# Side-chain preferences of a minibinder against a Vairimorpha DUF5094 protein

An aspartate sits in a short loop of the DUF5094 domain-containing protein from Vairimorpha, with a hydrophobic helical patch on one side and the edge of a strand on the other. The 64-residue minibinder examined here spans all three features. Every structure is a computed model, and every effect on binding is judged from those models rather than measured.

Target sequence: MKTPKKRMTLKTPKRSTKATFKSNDHTKGKKEEVVPVSDKIDDPYKTINELEIDIKNTEKDLINSLQKENELLRSTNLYVQFLGLDISQVGDKYVVKYNSDKDNRFLHFELVPEEDMFVYSLVNSENIDELGVLGDEISFEKGQIAKFFYKVMEIMISD

Starting binder: QIYYNFTPEELAEAEREAARYMKFFNIENPDDLIVYVDSDGGINFVSRSFYYYIKDGKGFARLN

Predicted complex (target, then binder):
Amino acid sequence: MKTPKKRMTLKTPKRSTKATFKSNDHTKGKKEEVVPVSDKIDDPYKTINELEIDIKNTEKDLINSLQKENELLRSTNLYVQFLGLDISQVGDKYVVKYNSDKDNRFLHFELVPEEDMFVYSLVNSENIDELGVLGDEISFEKGQIAKFFYKVMEIMISD
Amino acid sequence: QIYYNFTPEELAEAEREAARYMKFFNIENPDDLIVYVDSDGGINFVSRSFYYYIKDGKGFARLN
């Protein structure tokens, strides 16, 4: 994995393929830093500056697009909004973080699918007096996932 | 309640452990719960509404 000199080379026109924005593209072989004893009137620093501006504009457009996508995803996560239930996937694991208004209870656990089962593992809990089986590592059949979450919710919202 | 293969000290601990699980399993009457240890050393909790098995810190649950 190359670090400092990778994308800035530089030098390939493919990285500057934003055609609309590049309609004024500088075509004079601006591939390398040529400070030279060259008799050329064209200043390589001008071409480099134009490429840097193009890269900066591309990065800004990407950041804006990612921000809009993040806003959309947040606004459509109704399970977090209505239930305090945040389920995400990290690699092969499903990571569940459940916040309840009841006593400010919090439960953070992972579900790992293994064949026809899920394996539950506790990561952390707060303000829950008695975890019962949720303090253990538990296998259960995948078809019982809804019943499992029902039991978790009972612990999180019941007296 | 039927308890097997317990010394008196193990029985007292099994009863404490059963009480810990009763809320999760929504068991209000202890007489509706059967607890026993099988030949492999696993503890079995059995009722109409669930089965829970645990050995060496690893559990298996089946909810009815």
């Amino acid at each position: 994995m190359k670090t400092p000199k990778k994308r800035m080379t530089l030098k390939t026109p493919k990285r500057s393929t934003k055609a609309t924005f590049k309609s004024n593209d500088h075509t004079k072989g601006k591939k390398e830093e040529v400070v030279p004893v060259s008799d050329k009137i064209d200043d390589p620093y001008k071409t480099i500056n134009e490429l840097e501006i193009d890269i900066k504009n591309t990065e800004k457009d990407l950041i804006n697009s990612l921000q809009k996508e993040n806003e959309l995803l947040r606004s459509t996560n109704l399970y977090v909004q209505f239930l305090g239930l945040d389920i995400s996937q990290v690699g092969d694991k499903y990571v569940v973080k459940y916040n309840s208004d009841k006593d400010n209870r919090f439960l953070h656990f992972e579900l790992v699918p293994e064949e026809d089962m899920f394996v539950y593992s506790l990561v952390n809990s707060e303000n829950i007096d008695e975890l019962g089986v949720l303090g253990d590592e538990i296998s259960f059949e995948k078809g019982q996932i809804a019943k499992f979450f029902y039991k978790v919710m009972e612990i999180m919202i019941s007296d | 309640q039927i308890y097997y293969n317990f010394t008196p000290e193990e029985l007292a601990e099994a009863e404490r452990e059963a009480a810990r699980y009763m809320k999760f399993f929504n068991i209000e009457n202890p007489d509706d719960l059967i607890v026993y240890v099988d030949s492999d050393g696993g503890i079995n909790f059995v009722s109409r509404s669930f089965y829970y098995y645990i050995k060496d810190g690893k559990g298996f649950a089946r909810l009815n």

In the starting model, the target's aspartate, D136, hydrogen-bonds with binder Y21 and Y52. The binder's first helix covers the patch around target V133, while its fifth strand pairs with target E137 and S139. Each variant is made from the running best and compared with it.

## The paired strand and the helical patch

The G59->S swap adds a side chain in the binder's fifth strand, where glycine forms backbone hydrogen bonds with target E137 and S139. With serine in place, predicted affinity falls sharply. The model gives no reliable placement for the binder, so crowding of the paired strands is only a possible explanation.

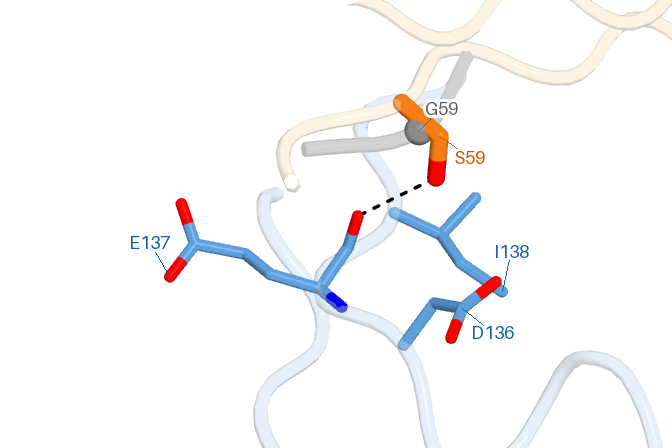
G59->S beside target D136, E137 and I138, with the old side chain gray, the new one orange and target residues blue. Throughout, dashed lines are the polar contacts of just the one model drawn; the text follows the consensus of the predictions, so the two can differ.

The N26->H swap alters a binder loop residue that grazes target K151. It leaves an about equally good binder in the prediction. Histidine brushes target K151 and E154, probably too lightly to matter, and the starting design remains the running best.

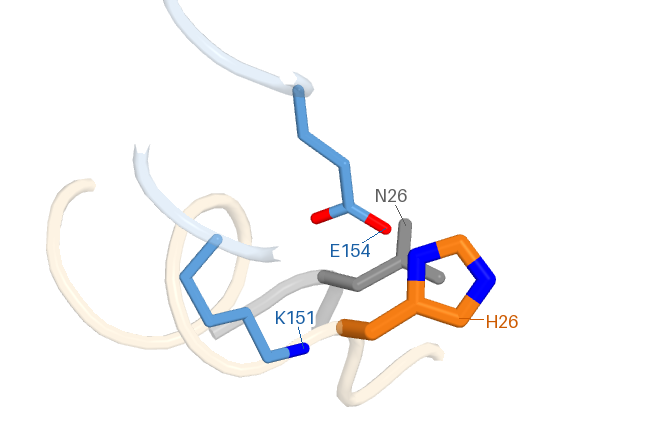
N26->H with target K151 and E154.

F24->L + F25->V replaces neighboring rings on the binder's first helix. F24 lies against target V133, L134, K151 and I155, with a backbone hydrogen bond to K151, while F25 rests on V133. Against the running best, the variant is computed to be worse, and its position on the target is uncertain. The smaller side chains may cover the patch poorly, though their separate effects are unknown.

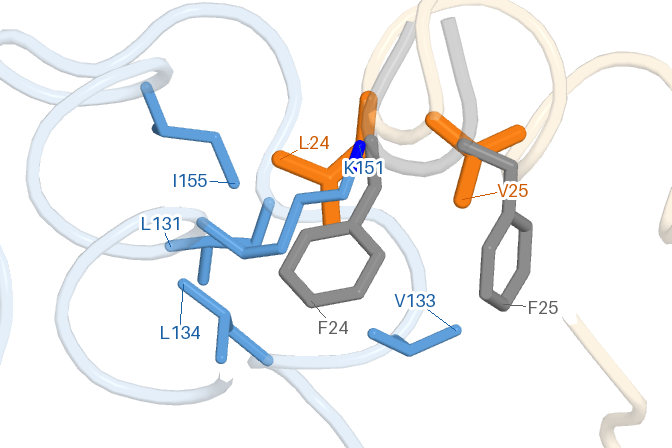
F24->L + F25->V laid onto the earlier pose, with target L131, V133, L134, K151 and I155.

F25->I changes only the ring that rests on target V133. The predicted verdict is an equivalent binder, and the swap is not retained. Isoleucine gives up that packing and only skims target K151, which suggests that an aromatic ring is dispensable at binder position 25.

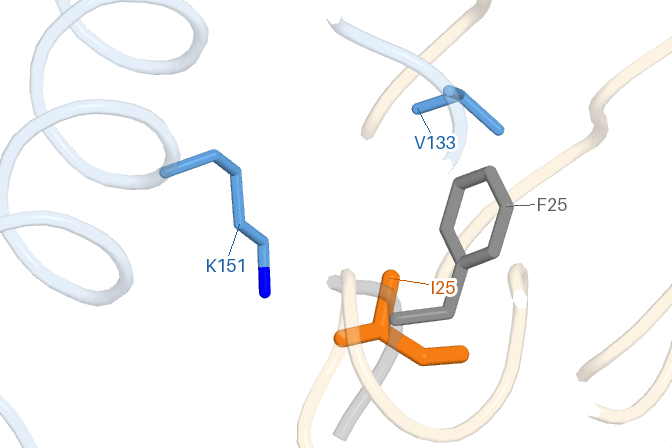
F25->I with target V133 and K151.

## The aspartate loop and the binder's termini

E17->R reverses a charge on the binder's first helix, where glutamate has no lasting contact with the target. Engagement is predicted to strengthen. Arginine forms a salt bridge with target D136, and replacing a like charge with a long, oppositely charged side chain plausibly explains the gain. R17 joins the running best.

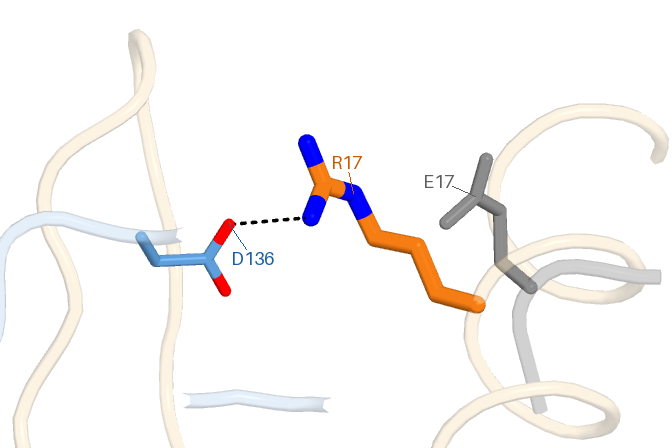
E17->R with target D136.

Q1->P + N64->F alters both ends of the binder: Q1 has no persistent partner, and N64 lightly touches target K147. With these swaps, predicted affinity rises, and both are carried forward. Proline still has no partner and phenylalanine still only grazes K147, so the contacts neither explain the gain nor assign it to one swap.

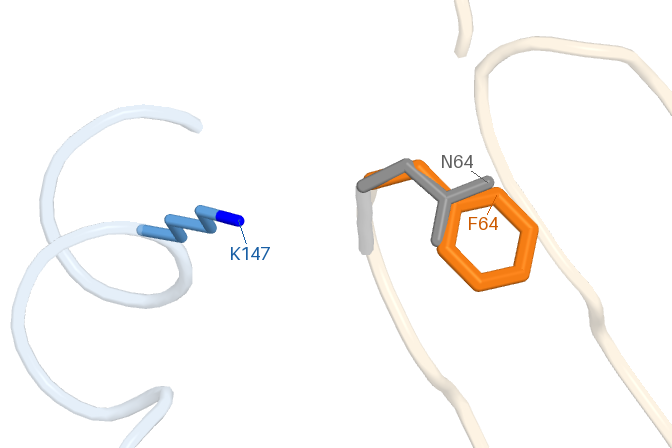
N64->F with target K147.

Y52->T removes a ring from the binder's fourth strand that, in the running best, lies against target V133 and I138 and hydrogen-bonds with D136. It leaves a far weaker predicted binder. The binder docks differently, and threonine makes no sustained contact. Although it keeps a hydroxyl, it is probably too short to reach the aspartate or cover the adjacent hydrophobic residues. Tyrosine stays.

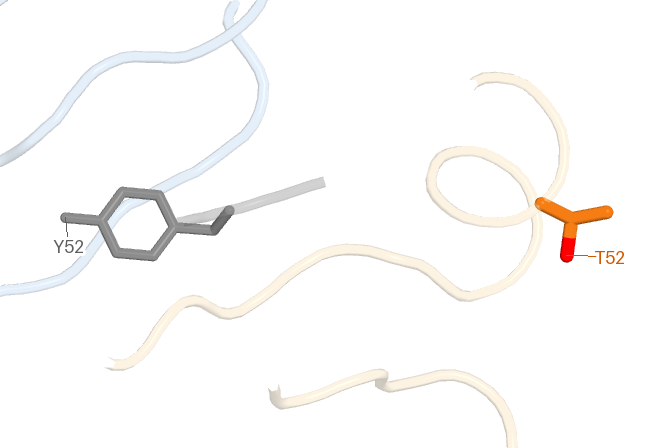
Y52->T with the old binder laid onto the new pose and no target residue near enough to draw.

I54->M, on the same binder strand, replaces a branched side chain resting against target D136. Relative to the running best, the computed result is far worse. The binder again shifts, leaving methionine without a steady partner. Isoleucine is kept, and its compact shape appears to supply something that a flexible hydrophobic chain does not.

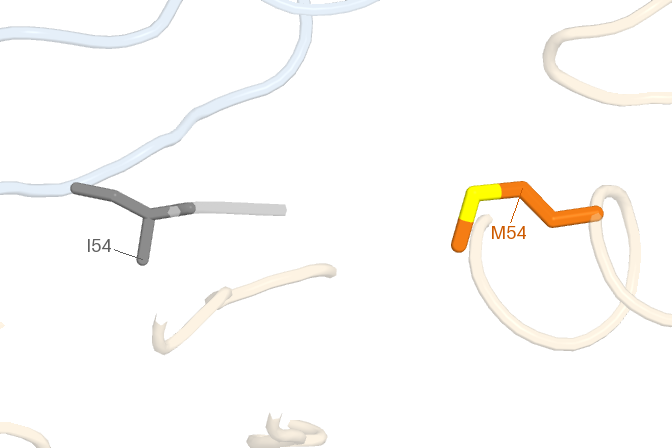
I54->M with the old binder laid onto the new pose and no target residue within drawing range.

## Along the strand edge

L63->I changes the branching of a fifth-strand binder residue that lies against target K147 and K151 and makes backbone hydrogen bonds to Q144 and K147. The models judge the binder about equivalent, and leucine remains. Isoleucine loses the packing with K151 but preserves the rest, so that contact seems to contribute little.

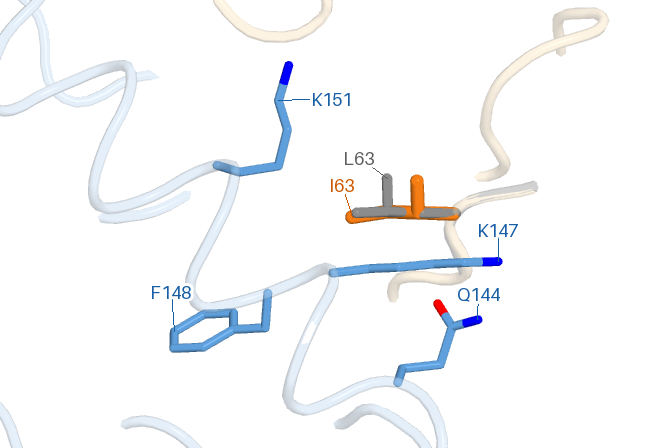
L63->I with target Q144, K147, F148 and K151.

G59->S is now made in a binder carrying P1, R17 and F64, whose glycine still pairs with target E137 and S139. Modelled engagement weakens, and the swap is set aside. Serine keeps the backbone bonds and touches target I138, but binder Y21 loses its packing with target G132, binder I54 leaves target D136, and binder N26 loses a hydrogen bond to target E154. Accommodating serine seems to disturb the fit elsewhere.

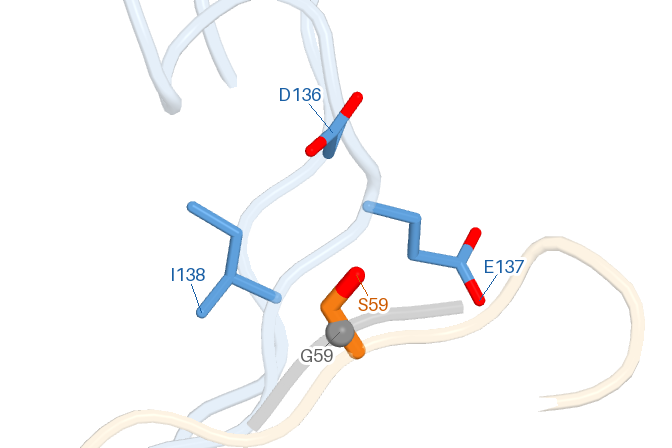
G59->S with target D136, E137 and I138.

A61->V enlarges a binder residue whose backbone pairs with target S139. When valine is introduced, predicted affinity drops steeply, and no dependable docking emerges. Valine branches immediately beside the backbone, where its bulk may hinder strand pairing. The running best is unchanged.

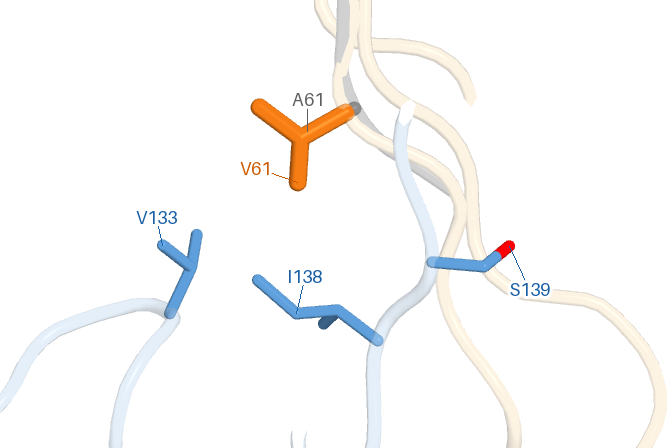
A61->V with target V133, I138 and S139.

V37->K + G59->A combines a swap on the binder's second strand, where valine has no regular target contact, with one at the glycine paired to target E137 and S139. Together they leave predicted binding about the same, and neither is adopted. Lysine finds no partner. Alanine keeps the backbone bonds and meets target I138, while binder Y21 loses its packing with target G132. A methyl group thus seems tolerable, although compensation by lysine cannot be excluded.

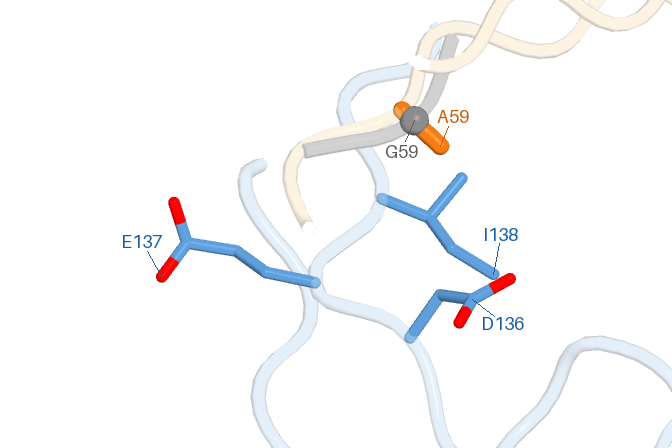
G59->A with target D136, E137 and I138.

A61->L places a longer aliphatic side chain on the binder residue paired with target S139. Compared with the running best, the variant is predicted to be far better, and it takes over that role. Leucine retains the backbone pairing, while the new contacts appear on the first helix: binder K23, F24 and F25 settle against target E130, L131 and K151, respectively. The hydrogen bond between binder N26 and target E154 is lost. Leucine branches one carbon farther out than valine and may help seat the helix without crowding the strand, though its own target contacts do not explain the gain.

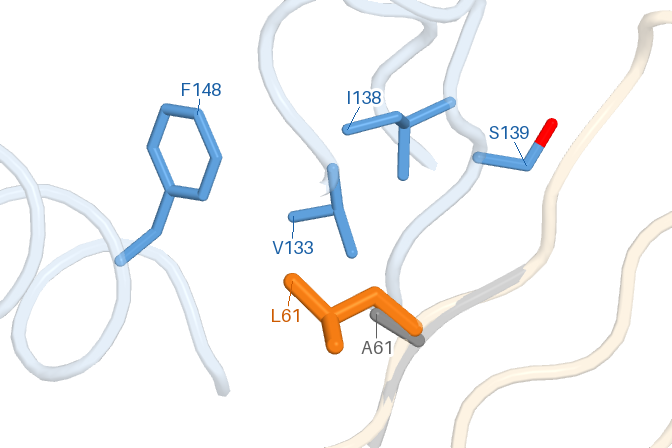
A61->L with target V133, I138, S139 and F148.

L61->Y exchanges that leucine, still paired with target S139, for an aromatic residue. The computed verdict is a severely impaired binder with no trustworthy placement, so leucine stays. A rigid ring with a polar tip probably exceeds the available room. Taken together, the residues tried here suggest a position sensitive to both size and shape.

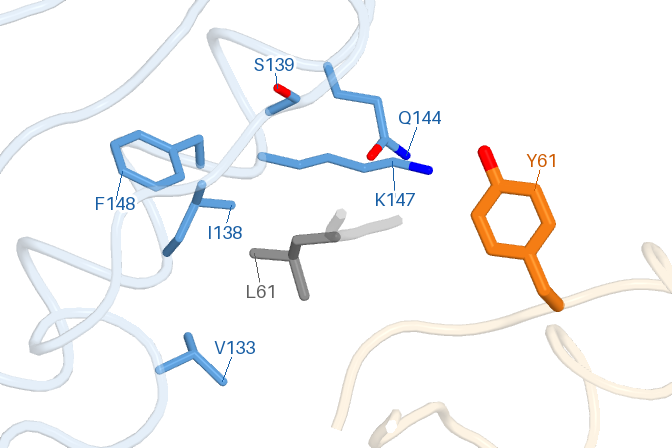
L61->Y laid onto the earlier pose, with target V133, I138, S139, Q144, K147 and F148.

G59->R + R62->H alters the binder glycine paired with target E137 and S139, along with the arginine that forms a salt bridge to target E141 and rests on Q144. Engagement is expected to fade, and neither swap is kept. R59 lies against target D136 and I138 but pairs only with S139, while H62 retains Q144 and loses the salt bridge. Binder L61 and L63 gain contacts with target I138 and F148, respectively, yet binder R17 and I54 both lose target D136. Disruption around the aspartate, reduced strand pairing and the missing bridge to E141 could each contribute.

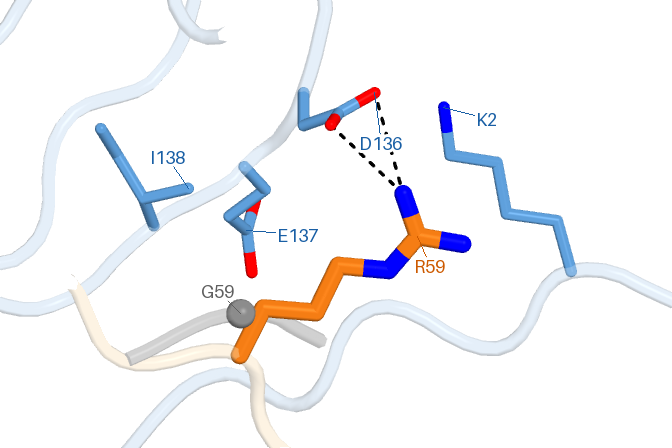
G59->R with the old binder laid onto the new pose, showing target K2, D136, E137 and I138.

## Where the helix meets the loop

Y21->F removes the hydroxyl from a binder tyrosine that covers target G132 and V133 and hydrogen-bonds with D136. With phenylalanine there, predicted affinity falls, and tyrosine is retained. The ring keeps its packing, but the hydrogen bond disappears. Binder R62 also loses contact with target Q144, and binder L63 loses its backbone bond to target K147. The hydroxyl probably helps to position the binder as well as to engage the aspartate.

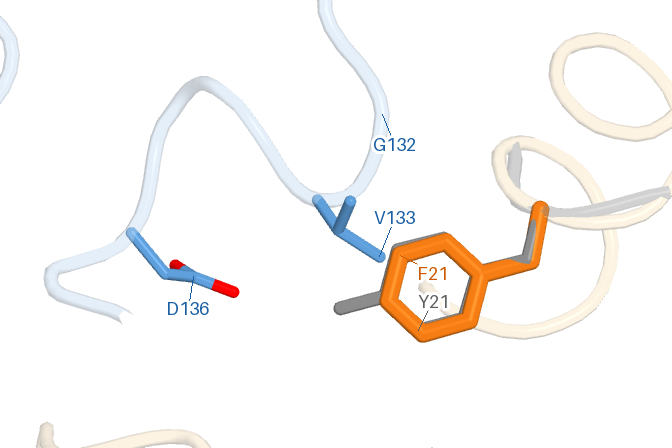
Y21->F with target G132, V133 and D136.

## The interface as a whole

The best design of the series carries Q1->P + E17->R + A61->L + N64->F. Its interface is confidently modelled, and it is predicted to bind far better than the start.

Final binder: PIYYNFTPEELAEAERRAARYMKFFNIENPDDLIVYVDSDGGINFVSRSFYYYIKDGKGFLRLF

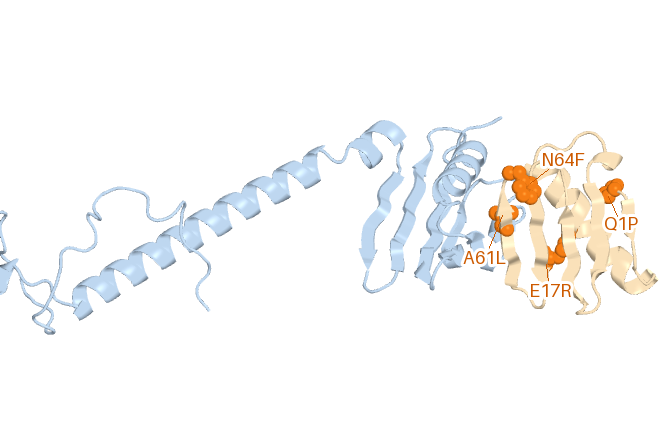
The final complex, with the target pale blue, the binder pale orange and side chains that differ from the start as orange spheres.

The predictions favor a binder that surrounds target D136 with arginine at position 17, tyrosines at 21 and 52, and isoleucine at 54. Beside this group, binder F24 covers the hydrophobic patch around target V133, while position 25 accepts phenylalanine or isoleucine. Binder R20, K23 and R62 meet target E130, D129 and E141 in salt bridges whose individual value is untested.

Along the target's strand edge, the models favor intact backbone pairing, with glycine or perhaps alanine at binder position 59, leucine at 61, and leucine or isoleucine at 63. They disfavor serine at 59, arginine there combined with histidine at 62, and valine or tyrosine at 61. Elsewhere, they argue against shrinking both helix phenylalanines together, and against giving up the contacts with the aspartate through phenylalanine at 21, threonine at 52 or methionine at 54.